# Editing an antibody against a nucleotidyl transferase domain protein

The target is a polymerase nucleotidyl transferase domain-containing protein.

Target sequence: MLTHDLIQAAVQKLVALAHPTRVILFGSYARGEAGEDSDIDLLVVEPRVENRGAEMVRLRRAIGRVGTGVDVLVYSEEEVARRGQVPGTVIYWALREGKTLYDARA

Starting antibody Fv: VH: QVQLVQSGAEVKKPGASVKVSCKASGYTSRLVFTNWMRQAPGQGLEWMGWIMKRYAYKKYADKFQGRVTFTLDTSISTAYMELSRLRSDDTAVYYCARNDLDENVVDYWGQGTLVTVSS VL: DVVMTQSPLSLPVTLGQPASISCRSSQSLEVSEEDIYLHWYLQKPGQSPQLLIYKASNRASGVPDRFSGSGSGTDFTLKISRVEAEDVGVYYCMQAIQFPLTFGQGTKLEIK

Structure prediction before any mutation:
Amino acid sequence: MLTHDLIQAAVQKLVALAHPTRVILFGSYARGEAGEDSDIDLLVVEPRVENRGAEMVRLRRAIGRVGTGVDVLVYSEEEVARRGQVPGTVIYWALREGKTLYDARA
Amino acid sequence: QVQLVQSGAEVKKPGASVKVSCKASGYTSRLVFTNWMRQAPGQGLEWMGWIMKRYAYKKYADKFQGRVTFTLDTSISTAYMELSRLRSDDTAVYYCARNDLDENVVDYWGQGTLVTVSS
Amino acid sequence: DVVMTQSPLSLPVTLGQPASISCRSSQSLEVSEEDIYLHWYLQKPGQSPQLLIYKASNRASGVPDRFSGSGSGTDFTLKISRVEAEDVGVYYCMQAIQFPLTFGQGTKLEIK
């Protein structure tokens, strides 16, 4: 199964489960630099997030493993707007180097 | 509780390389985001760069570009810093330190590794 | 690079008295009221640095409440309400708003 198909299936599941405003692929897969040990990294931006840790666990369990590790980070739109400007954050790099795979605002 | 344990002190000659290890244990973050700093004897702290292996992102401070390499082995929760072409002014205590991804703060430091470069 | 300037660089203090350390940055470290990327560290003699205050005013876990941080924009202050013997060491401010991460020169606190 092609990695692209696995990513798209994960995104469709995340959209159904979390109703996000955005899902962004980032990290080595977004840069086209993924190796055998690379994880698929997804940033899920939700309108509101009450418990980030619990939401991340819920979404990660629902996706499971797909032949490689899949990591899901969850942030609210407010957190992305506030912290996405700081170069030292993963949000900043996901927005700058990432590929938006789903955007509810479009 | 996160704990960072570094490899022991090293004595090197000019021109050699050194590789410092930093093993994380305790409460585990699924994201491994490690800074490297150094402190020359009697001097302040200097940031060398960082690595987020999970996202294959590295940043080296310009001063060390071309001489330093960061790696992570997530299977054993260990970060490595290798500094090549050592000079006497590389004599310092080298620190690994975890960056909290959510708050963007360096929150836990290893105990330090003294690297002495002498002829 | 963001230049971090501490004052004083040497701070002799009588035991039990207050102490105050200033840190100034060459550019604003504030993204919002909650997101100020200025952190304070204490390096006790013979030890590695430890986090005291993050984001200008938040005490790290286990840090006594005699330590407080304040400030915004480019001007920040670390205060110790009553200095104890265990507070001896070098205090550093650090900015984390942009590359490279930079530290102040350090303030050496000593009991006189």
């Amino acid at each position: 199964m092609l990695t692209h198909d696995l990513i798209q299936a994960a995104v469709q599941k995340l959209v159904a489960l979390a109703h996000p405003t955005r899902v962004i692929l980032f990290g080595s897969y977004a840069r086209g630099e993924a190796g055998e040990d690379s994880d698929i990294d997804l940033l899920v931006v939700e309108p509101r997030v009450e418990n980030r840790g619990a939401e991340m666990v819920r979404l990660r369990r629902a996706i499971g493993r797909v032949g490689t590790g899949v990591d899901v980070l969850v942030y609210s739109e407010e957190e992305v707007a506030r912290r996405g400007q700081v170069p030292g954050t993963v949000i900043y790099w996901a927005l700058r180097e990432g590929k938006t795979l789903y955007d509810a605002r479009a | 509780q996160v704990q960072l344990v570094q490899s022991g002190a090293e004595v090197k000659k000019p021109g050699a390389s050194v590789k410092v290890s930093c093993k994380a244990s305790g409460y585990t973050s699924r994201l491994v985001f490690t800074n490297w700093m150094r402190q020359a004897p009697g001097q302040g702290l200097e940031w060398m760069g960082w690595i987020m292996k999970r996202y294959a992102y590295k940043k080296y401070a310009d001063k060390f570009q071309g001489r330093v390499t960061f790696t992570l082995d997530t299977s054993i929760s260990t970060a490595y810093m290798e500094l090549s072409r050592l000079r006497s002014d590389d004599t310092a205590v080298y620190y690994c330190a975890r960056n909290d991804l959510d708050e963007n703060v360096v929150d836990y430091w290893g105990q330090g590794t003294l690297v002495t470069v002498s002829s | 690079d963001v230049v971090m300037t501490q004052s004083p660089l040497s701070l002799p203090v009588t035991l039990g008295q207050p102490a105050s350390i200033s840190c100034r940055s060459s550019q604003s470290l504030e993204v919002s009221e909650e997101d100020i990327y200025l952190h304070w560290y204490l390096q006790k003699p013979g030890q590695s640095p430890q986090l005291l205050i993050y984001k200008a005013s938040n005490r790290a876990s286990g840090v006594p409440d005699r330590f407080s941080g304040s400030g915004s924009g480019t001007d920040f202050t670390l205060k110790i309400s009553r200095v104890e013997a265990e507070d001896v060491g070098v205090y550093y401010c650090m900015q984390a708003i942009q590359f490279p991460l930079t530290f102040g020169q350090g303030t050496k606190l000593e009991i006189k």

All structures and outcomes here are computed, not measured, with each effect judged by comparing predicted interfaces.

## H:Y55F

We begin with H:Y55F. (H: and L: mark the antibody's heavy and light chains, target residues have no prefix, and each chain is numbered sequentially.) In CDR-H2, H:Y55 rests against F26, D41, L73 and V90 and hydrogen-bonds to D71 and, through a backbone contact, R31.

The variant is predicted to bind about as well as the parent, meaning the best design so far, so the parent stays. Phenylalanine keeps everything except the bond to D71, which suggests that the hydroxyl adds little.

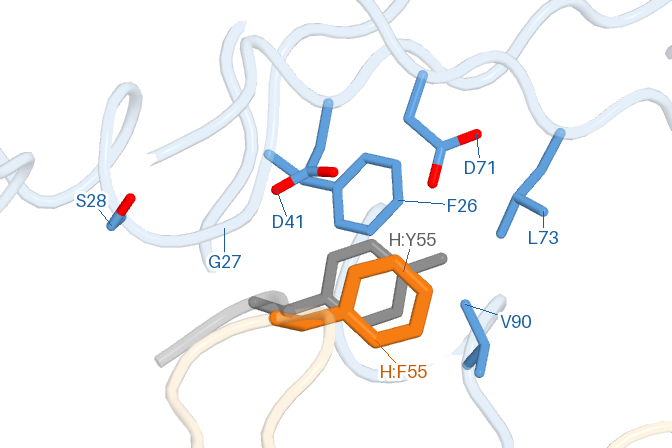
H:Y55F, with the old side chain gray, the new one orange, and target residues including F26, D41 and D71 blue. These views use one predicted model apiece and draw its polar contacts as dashes; some don't hold up in repeat predictions, and the text doesn't count them.

## H:R54L + L:F99D

Next come two edits together. H:R54 forms salt bridges with D39, D41 and D71, while L:F99, in CDR-L3, lies against P87 and W93.

This variant is predicted to bind worse and has no reliable pose. Losing the charge pairs or placing an acid on a nonpolar surface could each be responsible.

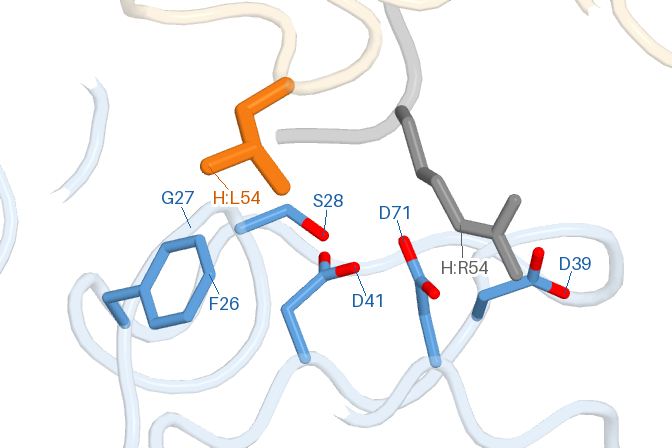
H:R54L beside D39, D41 and D71.

## H:D102L

In CDR-H3, H:D102 hydrogen-bonds to Y75 and makes a backbone hydrogen bond with R83.

Leucine here is computed to be favorable, and the variant becomes the parent. H:L102 only grazes L73, Y75 and V90. Elsewhere, H:R30 loses both its salt bridge to D71 and its proximity to the like-charged R60. These light contacts hardly explain the gain, though a largely nonpolar patch may prefer an uncharged neighbor.

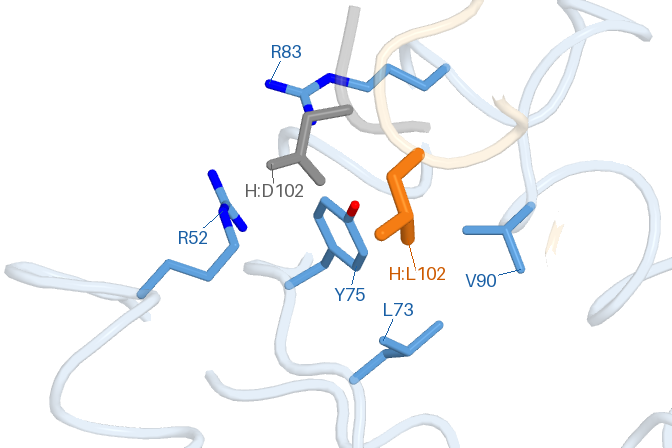
H:D102L among L73, Y75, R83 and V90.

## H:Y55W + L:V31D

In the new parent, H:Y55 touches F26 and G27, and L:V31, in CDR-L1, touches R82.

Changing them to tryptophan and aspartate is predicted to be severely damaging. With no trustworthy pose, we cannot say whether the larger ring, the added charge or both are to blame.

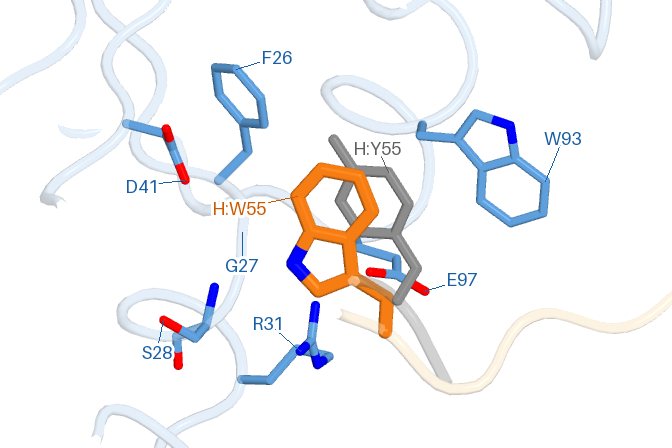
H:Y55W laid onto the parent's pose, near F26, G27 and W93.

## L:V31I

Now L:V31, still against R82, grows by one carbon.

The edit is predicted to be tolerated, without benefit, and we keep the parent. Isoleucine reaches V86 as well as R82, and H:R30 picks up D39 and D71. Notice that added contacts need not improve a prediction.

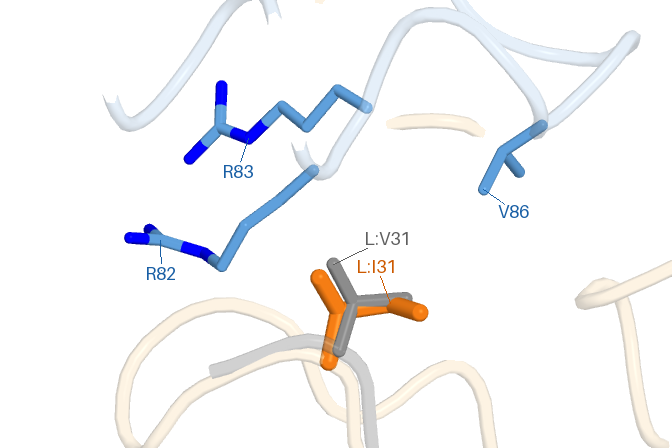
L:V31I with R82, R83 and V86.

## L:Y37Q

Further along CDR-L1, L:Y37 leans on V86.

With glutamine there, the antibody is predicted to bind far worse and cannot be placed with confidence. Since this edit stands alone, the loss belongs to this position. The ring probably offers V86 a broad surface, or supports its own loop, in a way a flexible amide cannot.

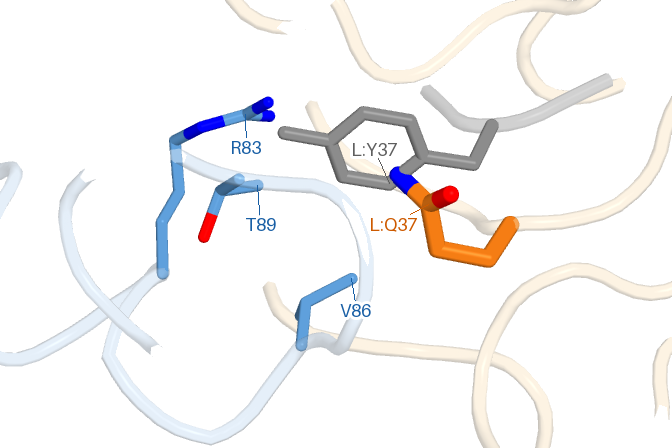
L:Y37Q near R83, V86 and T89.

## L:S32W

In the same loop, the small L:S32 sits against R82.

Tryptophan is computed to be strongly unfavorable. No dependable pose emerges, so we can only infer that so large a side chain is hard to accommodate here.

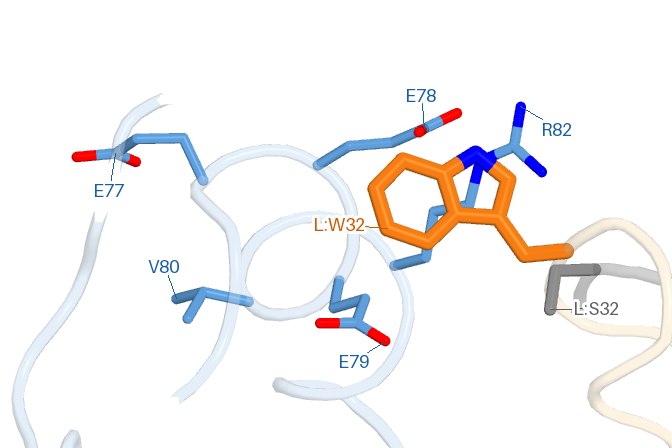
L:S32W laid onto the parent's pose, beside E78, E79 and R82.

## H:Y55L + L:F99R

This variant replaces two aromatic residues: H:Y55, which contacts F26 and G27, and L:F99, which contacts P87.

It is predicted to bind much worse, and its placement is uncertain. Both variants that put a charge at L:99 have lost ground, hinting that P87 prefers a nonpolar partner, but each carries a second edit.

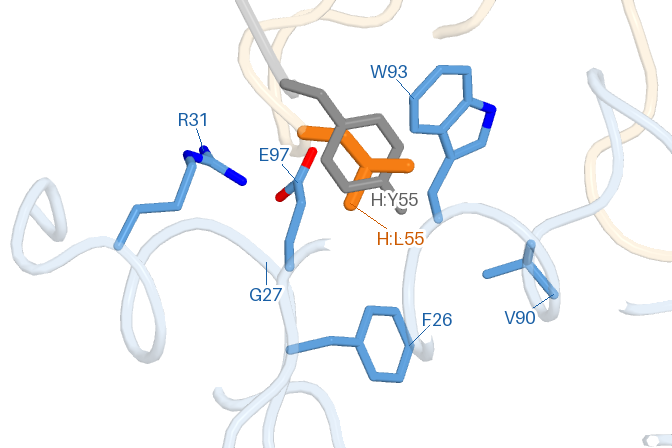
H:Y55L near F26, G27 and W93.

## H:L31Y

We turn to CDR-H1, where H:L31 touches L73 on a target strand.

Tyrosine is predicted to be highly advantageous, and we carry it forward. Its ring meets F26, L73 and V90, and it hydrogen-bonds to D41. Next door, H:R30 gains contact with D39 and salt bridges to D41 and D71. Tyrosine seems to suit this boundary, covering a hydrophobic patch while offering a hydroxyl to the acid beside it.

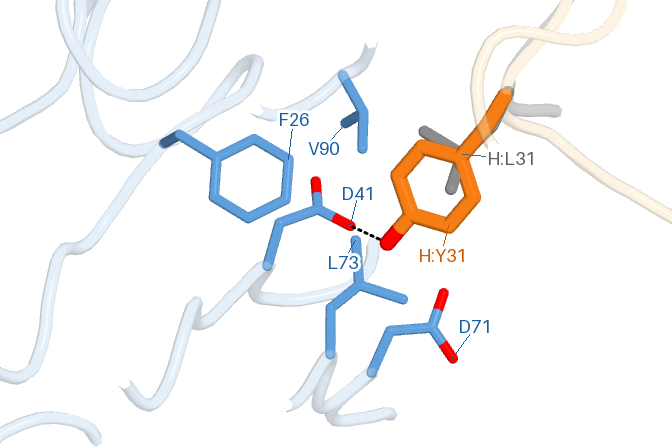
H:L31Y among F26, D41, L73 and V90.

## H:Y55F

With H:Y31 in place, H:Y55 lies against R31, W93 and E97, so this edit has a new setting.

The computed effect is neutral, and the parent is unchanged. Phenylalanine contacts F26, V90, W93 and E97. Once more, the hydroxyl appears dispensable.

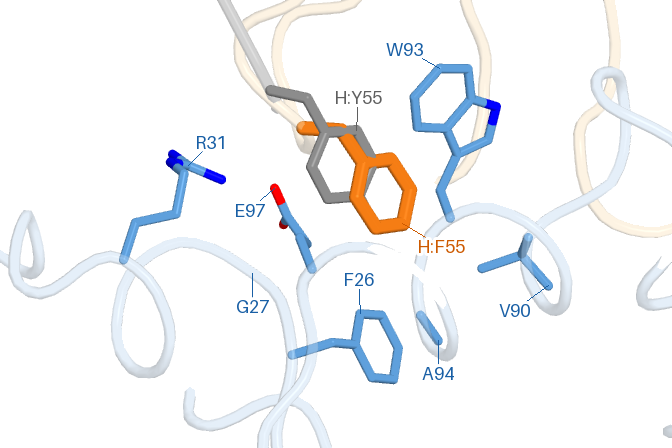
H:Y55F with F26, V90, W93 and E97.

## H:Y55K + H:N104L

Here lysine replaces H:Y55 beside R31, W93 and E97, and leucine replaces H:N104, a CDR-H3 residue touching G88.

The pair is predicted to be very damaging, leaving no credible pose. Lysine might be repelled by R31, or leucine might fit poorly against the G88 loop; we cannot separate the two.

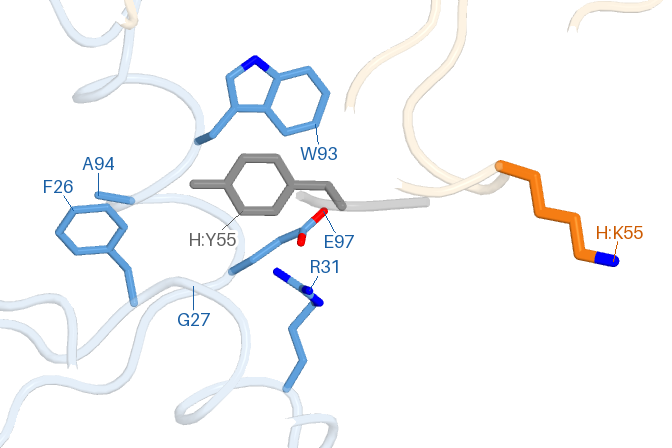
H:Y55K laid onto the parent's pose, near R31, W93 and E97.

## L:S32W

We return to L:S32, which in this parent only brushes R82.

Again, the tryptophan variant is predicted to bind far worse. This time the ring is modelled against E78 and R82, and L:E34 is no longer near the like-charged E79. Neither change explains the loss, but the same result on two parents suggests that bulk is unwelcome.

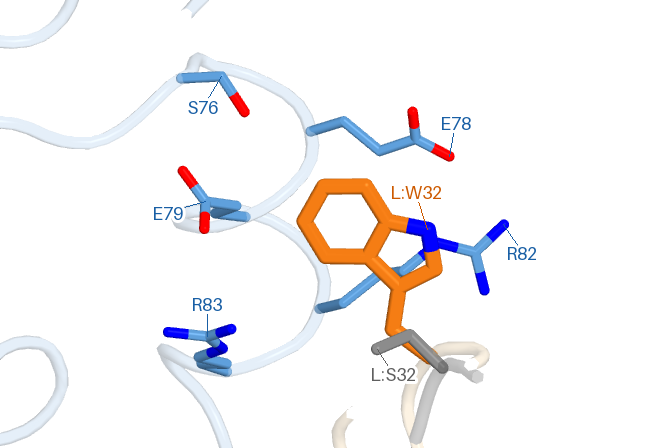
L:S32W beside E78, E79 and R82.

## H:R30G + H:Y55S

Both edits shorten a side chain. H:R30 forms salt bridges with D39, D41 and D71, and H:Y55 contacts R31, W93 and E97.

Together they are computed to be highly unfavorable. The pose shifts, glycine holds no stable contact, and serine scarcely reaches R31. H:R54 trades D41 for D39, and H:M52 leaves W93. Removing arginine from the acidic cluster is a plausible cause, although this variant does not isolate it.

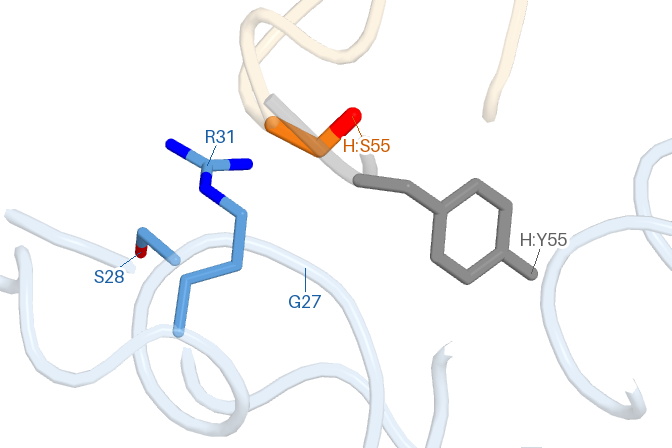
H:Y55S near G27, S28 and R31, with the parent laid onto the new pose.

## H:R54T + H:L101M

H:R54 now has a salt bridge to D41 and a backbone hydrogen bond with R31. In CDR-H3, H:L101 lies along G88, T89 and V90, bonding backbone to backbone with V90.

The variant is predicted to bind better and becomes the parent. Methionine keeps that backbone bond and touches T89, V90 and now W93, while threonine merely skims R31 and E33. The flexible methionine may fit better, and H:R54 may be redundant with H:R30 and H:Y31 engaging D41. The credit goes to the pair.

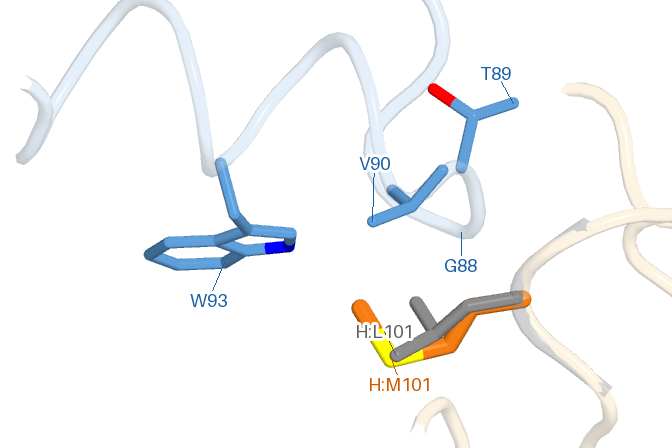
H:L101M along G88, T89, V90 and W93.

## H:Y55S

By now H:Y55 contacts only R31, and serine replaces it with no accompanying edit.

Predicted binding is essentially unchanged, so the parent stands. Serine makes no lasting contact, implying that the ring contributes little here. That points toward H:R30G as the cause of the earlier loss, although the tyrosine had more partners in that parent.

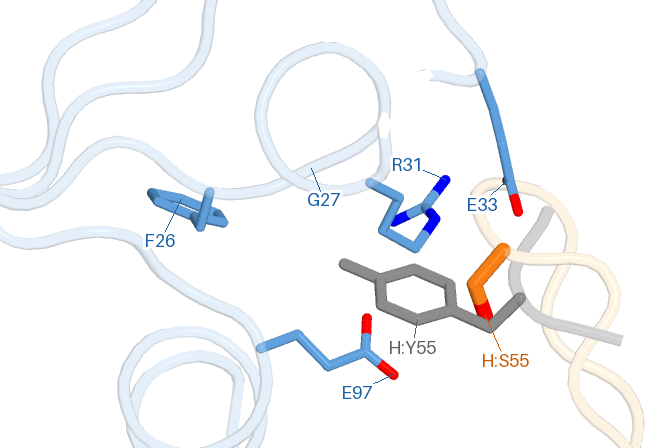
H:Y55S near R31, E33 and E97.

## H:T54D + L:D35G

H:T54 lightly touches R31 and E33, while L:D35, in CDR-L1, forms a salt bridge with R83.

The two edits are predicted to be tolerated but bring no gain, and neither is kept. H:D54 stays as peripheral as threonine, and glycine gives up the salt bridge. New contacts may compensate: H:L102 makes a backbone hydrogen bond with R83, and L:V31 reaches R83 and V86.

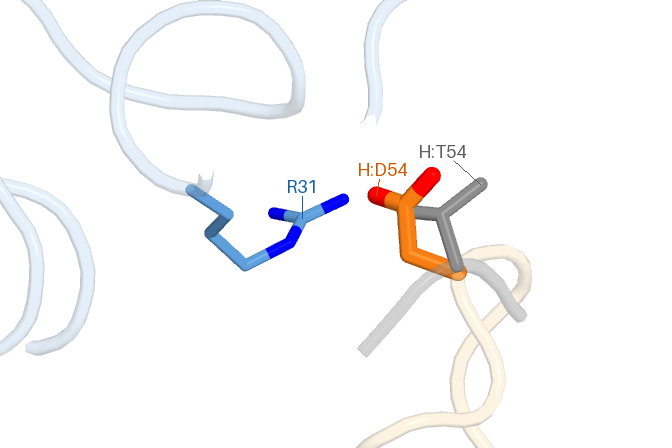
H:T54D beside the target's R31.

## H:Y31V

H:Y31 spans F26, D41, L73 and V90 and hydrogen-bonds to D41.

Valine is computed to be unfavorable, so tyrosine remains. The shorter side chain reaches only V90, and H:L102 loses its own contact with V90. Like the earlier leucine, valine presumably lacks the reach and polar tip this site rewards.

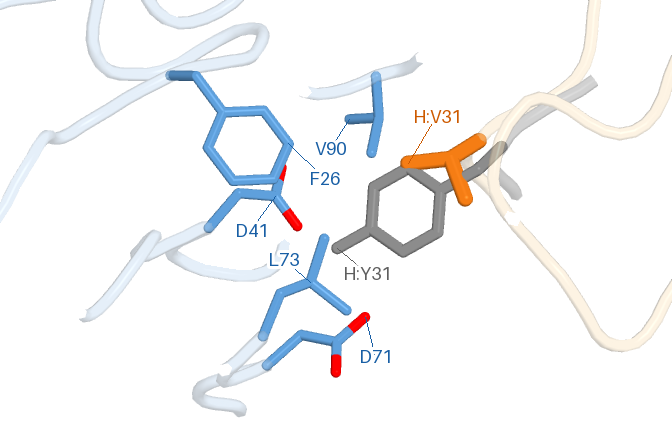
H:Y31V among F26, D41, L73 and V90.

## H:Y57K

In CDR-H2, H:Y57 rests on W93, in a target helix.

With lysine, the antibody is predicted to bind about equally well, and the parent is retained. Lysine still lies against W93 and adds a salt bridge to E97, which may just offset the loss of the ring.

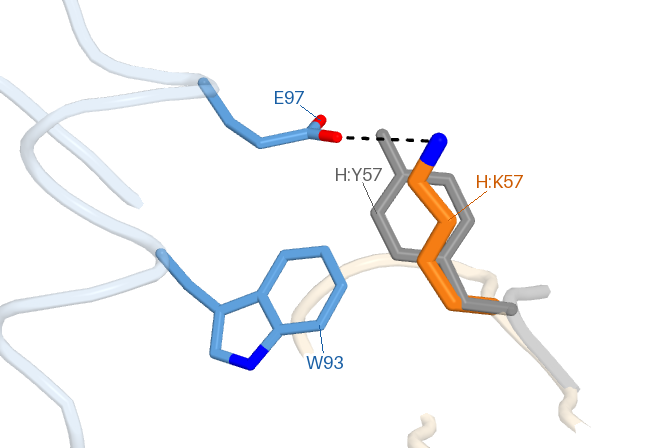
H:Y57K with W93 and E97.

## H:L31Y + H:R54T + H:L101M + H:D102L

The best design of the series carries these four edits. Its interface is modelled with confidence, and it is predicted to bind far better than the start.

Its sequence: VH: QVQLVQSGAEVKKPGASVKVSCKASGYTSRYVFTNWMRQAPGQGLEWMGWIMKTYAYKKYADKFQGRVTFTLDTSISTAYMELSRLRSDDTAVYYCARNDMLENVVDYWGQGTLVTVSS VL: DVVMTQSPLSLPVTLGQPASISCRSSQSLEVSEEDIYLHWYLQKPGQSPQLLIYKASNRASGVPDRFSGSGSGTDFTLKISRVEAEDVGVYYCMQAIQFPLTFGQGTKLEIK

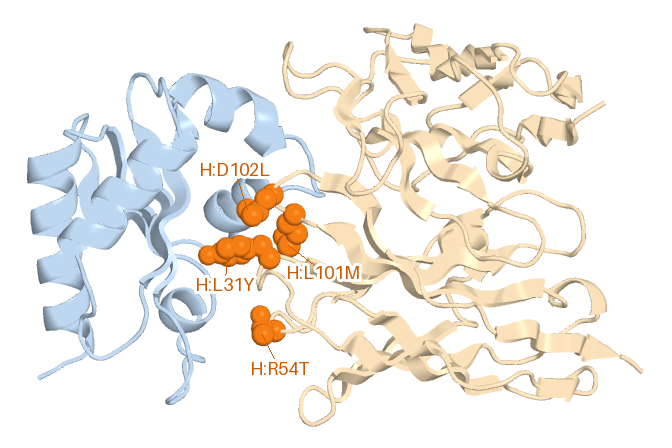
The whole complex, with the target pale blue, the antibody pale orange, and side chains that differ from the start as orange spheres.

So what does this target want? The predictions favor tyrosine at H:31, covering F26, L73 and V90 while bonding to D41. They also appear to favor arginine at H:30, facing D39, D41 and D71, though that position is never edited alone. In CDR-H3 they prefer leucine to aspartate at H:102, and they favor methionine at H:101, against T89, V90 and W93, when it comes with threonine at H:54.

On the light chain, they favor keeping tyrosine at L:37 against V86, a small residue at L:32 and, less certainly, a nonpolar ring at L:99 against P87. There is more freedom at H:54, H:55, H:57 and L:35 once the other contacts are in place.

The predictions argue against tryptophan at L:32, glutamine at L:37 and smaller aliphatic residues at H:31. Glycine at H:30, charges at L:99, aspartate at L:31, leucine at H:104, and tryptophan, leucine or lysine at H:55 also deserve caution, though that evidence comes only from paired edits.